# Mutating an antibody Fv against a bacterial HEPN domain protein

The target was a bacterial HEPN domain-containing protein, possibly one domain of a longer chain. The site was a helical surface where a cluster of acidic side chains lay beside a lysine, an arginine and small hydrophobic patches.

Target sequence: MADVAIIREWLNKAEEDLRFAEANLLEGNEFFAQICFHFQQAAEKYLKAYIIGKGLDFGRVHDLVHLLRTCAAHDPTFDELKEDCILLNTAYIETRYPVHWQTNYTKETAEQAHAAAVGIAGKVRSQLSL

Starting Fv: VH: QVQLQESGPGLVKPSETLSLTCTVSGFSISRYAGHWVRQAPGKGLEWLGVIRKRGRTSYNTPFTSRLTISVDTSKNQFSLKLSSVTAADTAVYYCARLGYYGDSHWGQGTLVTVSS VL: EIVLTQSPDFQSVTPKEKVTITCRASQSVYDELHWYQQKPDQSPKLLIKHASKLQSGIPSRFSGSGSGTDFTLTINSLEAEDAATYYCQQDFTPSYTFGQGTKLEIK

A model of the two together, with the target as the first chain:
Amino acid sequence: MADVAIIREWLNKAEEDLRFAEANLLEGNEFFAQICFHFQQAAEKYLKAYIIGKGLDFGRVHDLVHLLRTCAAHDPTFDELKEDCILLNTAYIETRYPVHWQTNYTKETAEQAHAAAVGIAGKVRSQLSL
Amino acid sequence: QVQLQESGPGLVKPSETLSLTCTVSGFSISRYAGHWVRQAPGKGLEWLGVIRKRGRTSYNTPFTSRLTISVDTSKNQFSLKLSSVTAADTAVYYCARLGYYGDSHWGQGTLVTVSS
Amino acid sequence: EIVLTQSPDFQSVTPKEKVTITCRASQSVYDELHWYQQKPDQSPKLLIKHASKLQSGIPSRFSGSGSGTDFTLTINSLEAEDAATYYCQQDFTPSYTFGQGTKLEIK
Repeated sequence: MADVAIIREWLNKAEEDLRFAEANLLEGNEFFAQICFHFQQAAEKYLKAYIIGKGLDFGRVHDLVHLLRTCAAHDPTFDELKEDCILLNTAYIETRYPVHWQTNYTKETAEQAHAAAVGIAGKVRSQLSL
Repeated sequence: QVQLQESGPGLVKPSETLSLTCTVSGFSISRYAGHWVRQAPGKGLEWLGVIRKRGRTSYNTPFTSRLTISVDTSKNQFSLKLSSVTAADTAVYYCARLGYYGDSHWGQGTLVTVSS
Repeated sequence: EIVLTQSPDFQSVTPKEKVTITCRASQSVYDELHWYQQKPDQSPKLLIKHASKLQSGIPSRFSGSGSGTDFTLTINSLEAEDAATYYCQQDFTPSYTFGQGTKLEIK
């Protein structure tokens, strides 16, 4: 059984990233790549909170799809988040590759990342029952 | 248990629109992505596109001008429309739920022939 | 778009031999590469997920390895029922792709 205080710390950190990104998007900030990055960071922390809350181990995993595998192995309904995790993970991936193309980060991209992060947050909170 | 079933006309005339429906059971299409994949006779698998929850689509690049994937959540169905077809679009068309942890699920496929 | 290139396109093999099929990605897909088997007139069947995870109900003679850009499907001690076409598939990007396929026939 994981310590509720530790789980809440992860959820609070996740929510800080989520609220930071939301505030910047709502205020019309045009740093859409950084906004998407913070939505990705929020999602990562939400999934880690779930993993810790269920007494599971995520090791050194930082990408959303691998974190999701751990969640889905415990509760298969988490597979419904696969496409949200792929979407958010793309923003993380493009900072790591020399590419012939770059994702053009727009307000629409950031709004899609927002919806994905909110979906992940909602699923995690509903399944942790804190 | 998860099941997917393709339905639609098996014969389509050139220049017309190919239209197929996938009926799913054992899961809600509102919570999962639906994929379309085709296979021309004697050829390999070709991913066509996906419709995700919230209606967002991605299409394979050669098809972006001709392909529409849509969903009807009240009927637990998602659909494919491919416009301006030619004989090159003759194929077995599969609907699928790909990327489920540990498993993927495919319909049995339906042959669509494009012929006068 | 990530291109997956399989090798060989076709292989005729003797039962009980070891078979190796390769898949090369045009850029890294980490371990987000999966292997399918397709027999004539059947839907594709998932064999291996995430490069190396053998799926439930798949015989242990099948295995997968690799990461990044280079992946291998191995069939130890081939059986007659393994005659099929094999595809690699990636879902690392929002646009999925399949390899062109490798057809195995039994001598």

Every structure and binding effect described here was predicted computationally, not measured. Antibody residues carry H: or L: for the heavy or light chain, target residues have no prefix, and numbering is sequential along each chain. Each step was made from the template, meaning the best design up to that point.

## Step 1: L:P94Y

The binder bearing L:P94Y was predicted to underperform the template. The CDR-L3 proline had rested against I86, and the variant could not be placed reliably on the target. A tyrosine may have been too large there, or the loop may have needed proline's rigidity.

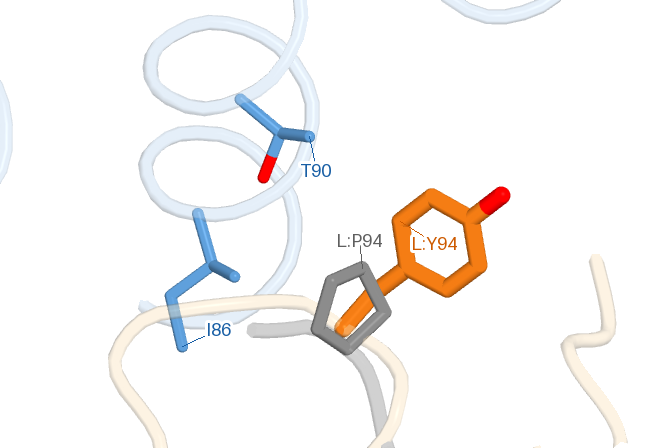
L:P94Y near I86 and T90, with the old side chain gray, the new one orange and target residues blue. Each close-up shows one of several predicted models, with close polar atoms joined by dashes; the text goes by what most predictions agree on, which may be fewer bonds.

## Step 2: H:Y100W + L:Y96F

This variant was expected to bind far less avidly than the template. H:Y100 in CDR-H3 had hydrogen-bonded to D79 through its backbone, while L:Y96 in CDR-L3 had bonded to K82 and E83 and leaned on I86. No trustworthy complex emerged. Tryptophan's bulk or phenylalanine's missing hydroxyl could each have been responsible.

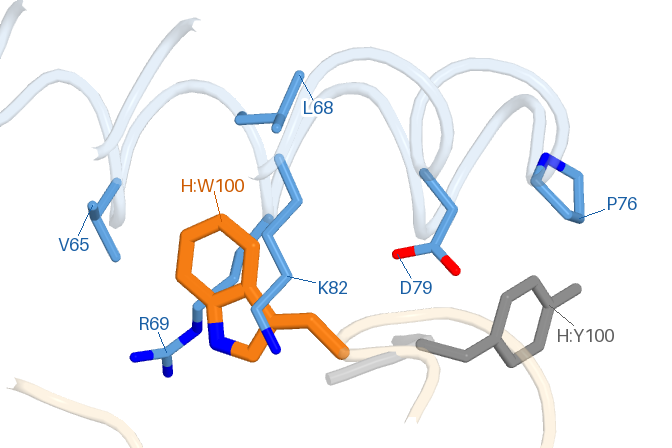
H:Y100W among V65, L68, R69, D79 and K82.

## Step 3: H:Y32R + H:K53R

Built from the template, this variant was modelled as neither stronger nor weaker. In CDR-H1, H:R32 kept the tyrosine's contact with E80 but not with D79. In CDR-H2, H:R53 preserved the lysine's salt bridge to D84 and hydrogen bond to the E80 backbone. Extra positive charge beside these acids brought no evident benefit, and the pair was not kept.

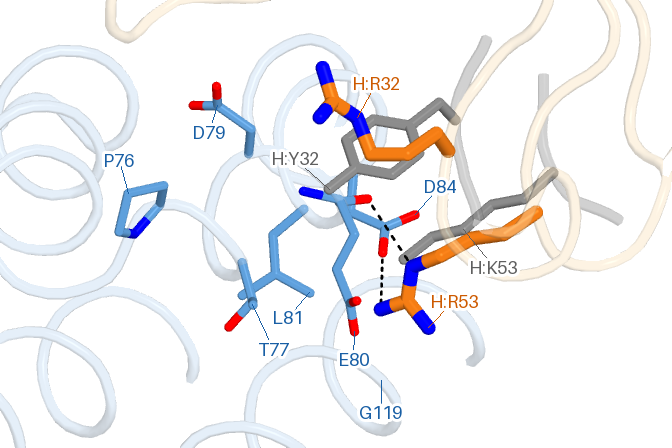
H:Y32R and H:K53R beside D79, E80 and D84.

## Step 4: H:R31T

With H:R31T, the binder was predicted to hold the target about as firmly. The CDR-H1 arginine's salt bridge to E80 gave way to simple packing by threonine, suggesting that this charge pair was dispensable. The template stayed unchanged.

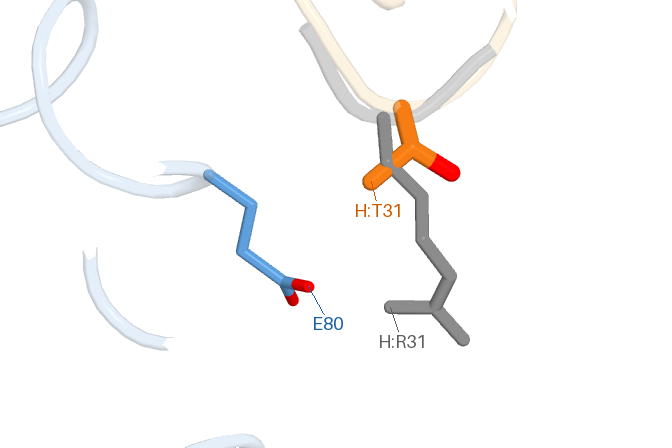
H:R31T next to E80.

## Step 5: H:L98T + L:Y96F

The binder bearing this pair fell far below the template in the prediction and had no dependable pose. H:L98 in CDR-H3 had only grazed K82, whereas L:Y96 had hydrogen-bonded to K82 and E83. A second large loss involving L:Y96F cast suspicion on the missing hydroxyl, although that mutation was never tested alone.

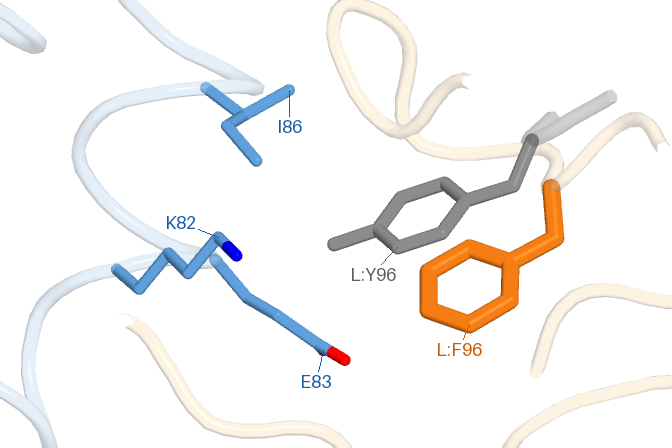
L:Y96F facing K82, E83 and I86.

## Step 6: H:R31Y

The H:R31Y variant was expected to bind much less avidly than the template. Arginine had paired with E80, and the tyrosine variant found no convincing placement. Since threonine had been tolerated, the bulky ring was a likelier cause than the lost charge.

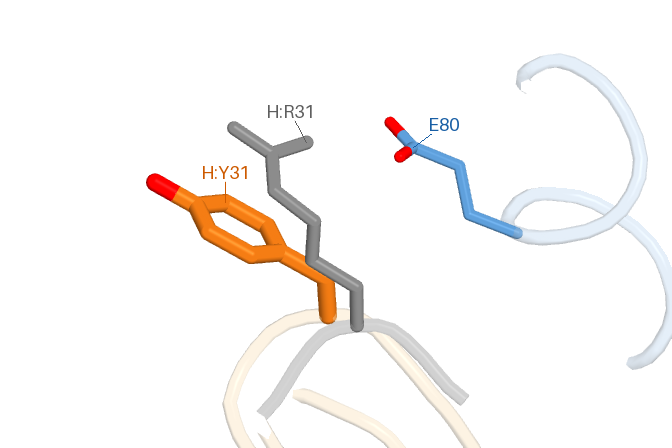
H:R31Y next to E80.

## Step 7: H:A33E + H:G99E

This double mutant came out as much the weaker binder in the computation, with no reliable pose. H:A33 in CDR-H1 had sat against E83, and H:G99 in CDR-H3 had made a backbone hydrogen bond to K82. Glutamates probably crowded these close approaches, and they may also have been repelled by the target's acids.

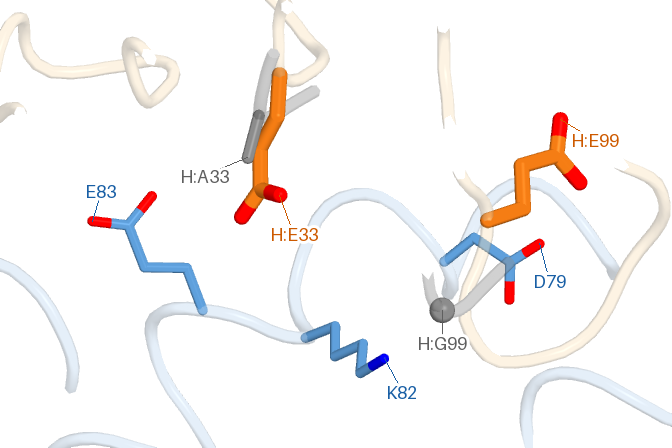
H:A33E and H:G99E near D79, K82 and E83.

## Step 8: H:R31K + H:A33Y

With these mutations, the binder was predicted to hold the target far less firmly. The old residues had contacted E80 and E83, and the new ones could not be located with confidence. Lysine retained the positive charge, so the jump from alanine to tyrosine was the more plausible, though unproven, cause.

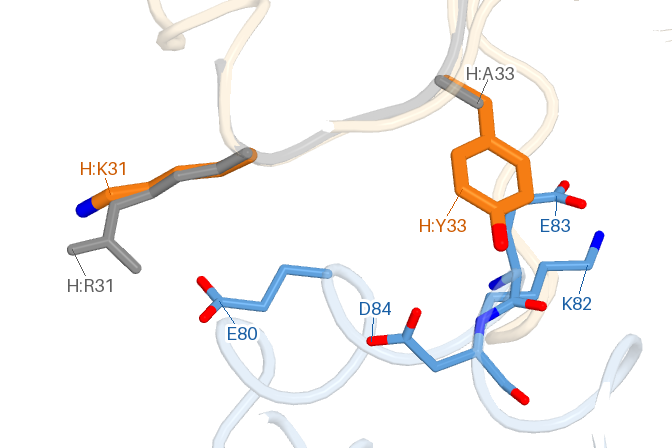
H:R31K and H:A33Y laid onto the template's pose, near E80, K82, E83 and D84.

## Step 9: H:Y32P + H:G99D

The binder bearing this pair was computed to underperform the template by a wide margin. H:Y32 had lain against D79 and E80, and H:G99 had bonded to K82, but the variant gave no credible complex. Proline may have distorted CDR-H1, while aspartate again put an acid where there had been no side chain.

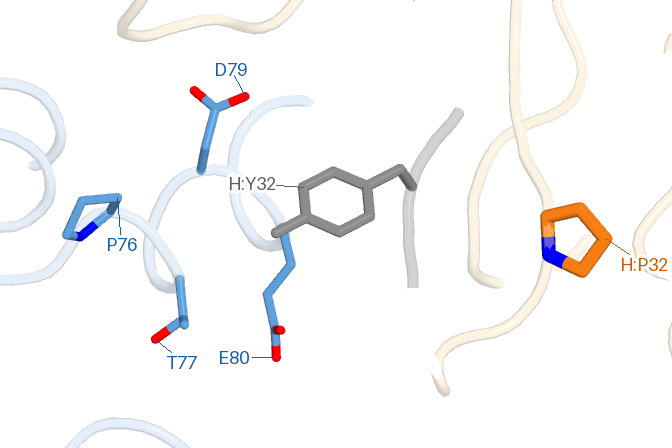
H:Y32P laid onto the template's pose, near P76, T77, D79 and E80.

## Step 10: H:R56Y + H:Y101H

This variant was expected to bind more avidly, and it became the template. In CDR-H2, H:Y56 gave up arginine's hydrogen bond to Q112 but packed across both Q112 and A115. In CDR-H3, H:H101 kept the tyrosine's contacts with A72, A73 and D79.

Elsewhere, H:H35 gained a hydrogen bond to E83, while H:R52 and H:R54 lost their salt bridges to E83 and D84. A flat ring may have suited the helix surface around A115, but neither mutation was isolated.

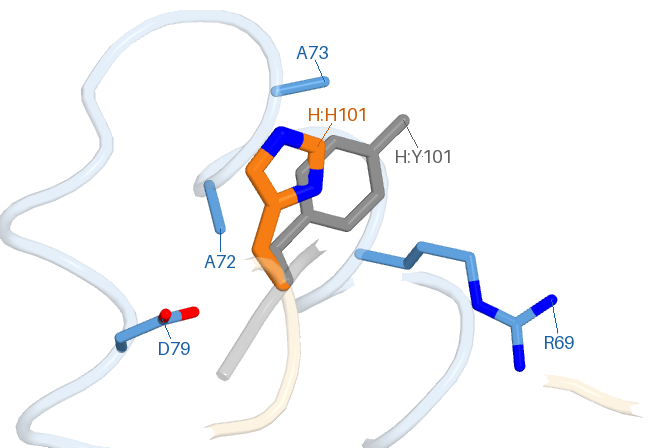
H:Y101H beside R69, A72, A73 and D79.

## Step 11: H:Y100G + H:H101G

Made from the new template, the double glycine variant was the weaker predicted binder. In that template, H:Y100 had nestled among V65, L68, R69 and K82, hydrogen-bonding to R69 and the V65 backbone. H:G100 hardly reached the target, and H:G101 kept only the backbone bond to D79. Lost packing and a floppier loop probably outweighed the CDR-H2 salt bridges that returned.

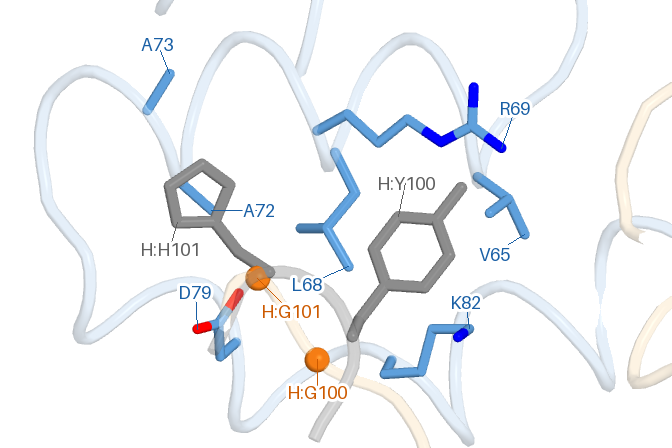
H:Y100G and H:H101G near V65, L68, R69, A72, D79 and K82.

## Step 12: H:R54S

With H:R54S, the binder was predicted to hold the target far more firmly, and the mutation was carried forward. The CDR-H2 arginine had packed against A115 and bonded to its backbone, whereas serine merely brushed it, so the local contacts did not explain the gain. Removing a long side chain may have let the neighbours settle, since H:R52 gained a hydrogen bond to Q112 and H:Y56 reached E111.

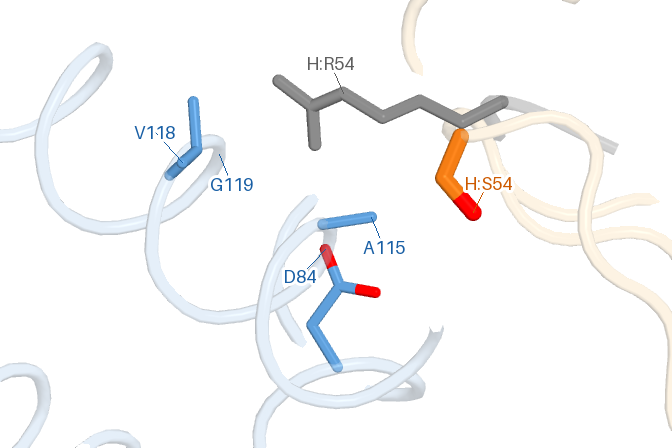
H:R54S near D84, A115, V118 and G119.

## Step 13: H:Y32F

The binder bearing H:Y32F performed like the template in the model and was not adopted. Phenylalanine covered D79 and E80 as tyrosine had, so the hydroxyl appeared unnecessary. Some CDR-H3 hydrogen bonds disappeared without an evident cost.

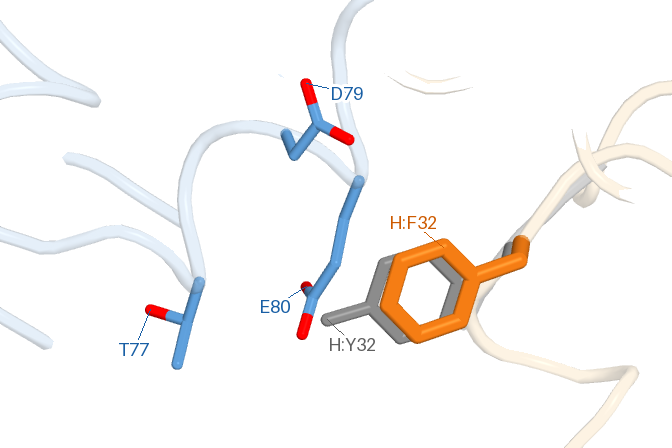
H:Y32F beside T77, D79 and E80.

## Step 14: L:E32F + L:F92Y

This variant was expected to bind far less avidly than the template. In CDR-L1, L:F32 replaced a salt bridge to R69 with packing against V65, H66 and R69. In CDR-L3, L:Y92 left I93 for V65 and a hydrogen bond to D63. The larger side chains may have shifted the Fv, as H:R52, H:G99 and H:Y100 all lost hydrogen bonds.

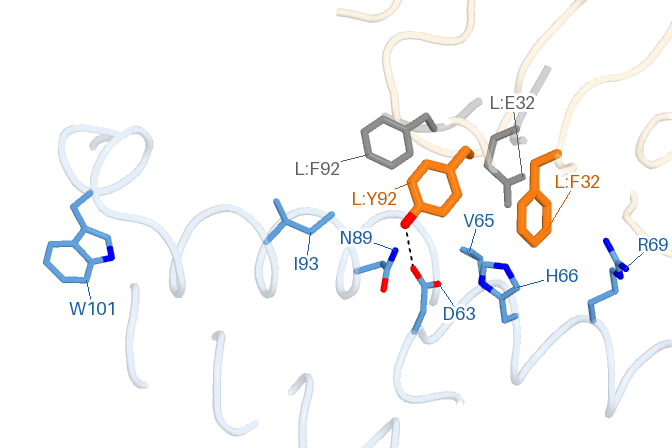
L:E32F and L:F92Y near D63, V65, H66, R69 and I93.

## Step 15: H:K53R + H:H101E

Built from the template, this variant was the stronger predicted binder and replaced it. H:K53 had by then been making only glancing contacts, whereas H:R53 lay against E80 and D84 and formed a salt bridge with E80. H:E101 lost the contact with A73, kept those with A72 and D79, and added a salt bridge to R69. Each mutation matched a local opposite charge, so either or both could have helped.

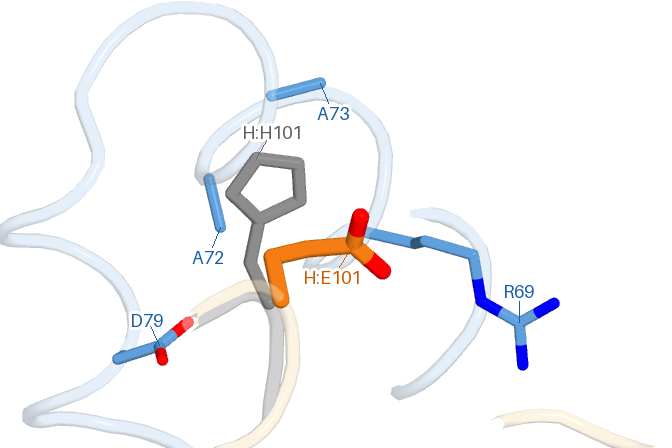
H:H101E beside R69, A72, A73 and D79.

## Step 16: H:S54V + H:L98I

With this pair, the binder was modelled as holding the target less firmly. Valine skimmed A115 as serine had, and isoleucine kept leucine's backbone bond to K82, so the direct contacts explained little. Both new residues branch close to the backbone and may have strained their loops. Nearby, H:R52 lost its bond to Q112, and H:R53 traded its packing for a salt bridge to D84.

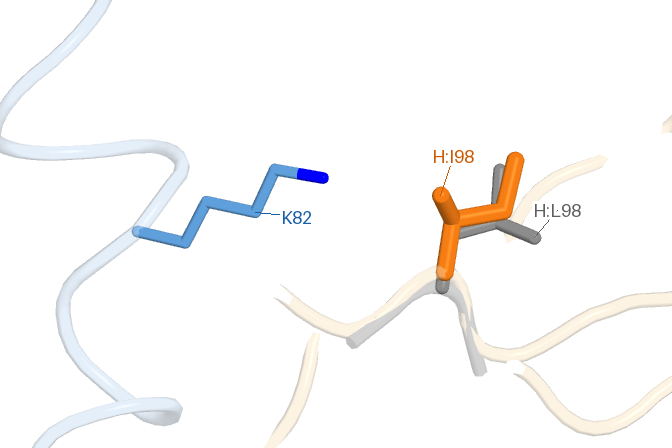
H:L98I next to K82.

## Step 17: H:R53N + L:E32Q

The binder bearing these mutations was predicted to perform like the template, which was retained. H:N53 lost the salt bridge to E80 and scarcely met the target, while L:Q32 exchanged its bridge to R69 for contact with V65. Neither bridge seemed essential, perhaps because other antibody residues also paired with E80 and R69.

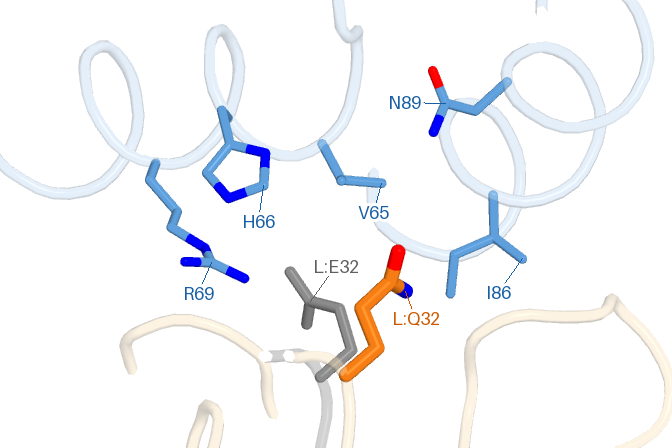
L:E32Q near V65, H66 and R69.

## The resulting design

The best design came from step 15 and was predicted to bind far better than the starting Fv. It carried H:K53R + H:R54S + H:R56Y + H:Y101E.

Final Fv: VH: QVQLQESGPGLVKPSETLSLTCTVSGFSISRYAGHWVRQAPGKGLEWLGVIRRSGYTSYNTPFTSRLTISVDTSKNQFSLKLSSVTAADTAVYYCARLGYEGDSHWGQGTLVTVSS VL: EIVLTQSPDFQSVTPKEKVTITCRASQSVYDELHWYQQKPDQSPKLLIKHASKLQSGIPSRFSGSGSGTDFTLTINSLEAEDAATYYCQQDFTPSYTFGQGTKLEIK

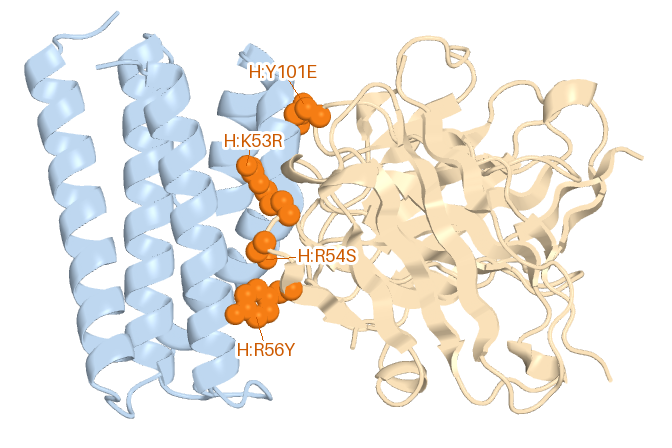
The final complex, with the target pale blue, the binder pale orange and side chains that differ from the start as orange spheres.

## What this target wants from a binder

The predictions favored an interface centred on CDR-H3, with backbone hydrogen bonds to D79 and K82 and the ring of H:Y100 among V65, L68 and R69. Around it, charges were matched locally: H:E101, L:D31 and L:E32 met R69, L:D91 met K82, and H:R31 and H:R53 met E80. Several of these bridges were expendable, as neutral polar residues were tolerated at H:31, H:53 and L:32.

In CDR-H2, the favored arrangement was a small polar serine at H:54, the only gain traced to a single mutation, beside a tyrosine at H:56 covering E111, Q112 and A115. The models also favored keeping H:A33 and H:G99 tiny, L:P94 against I86, and the hydroxyl of L:Y96 on E83.

The predictions argued most directly against tyrosine at H:31 or L:94. With less certainty, because the mutations came in pairs, they also disfavored bulky or acidic residues at H:33, acids at H:99, phenylalanine at L:32 or L:96, and stripping the CDR-H3 tip to glycines.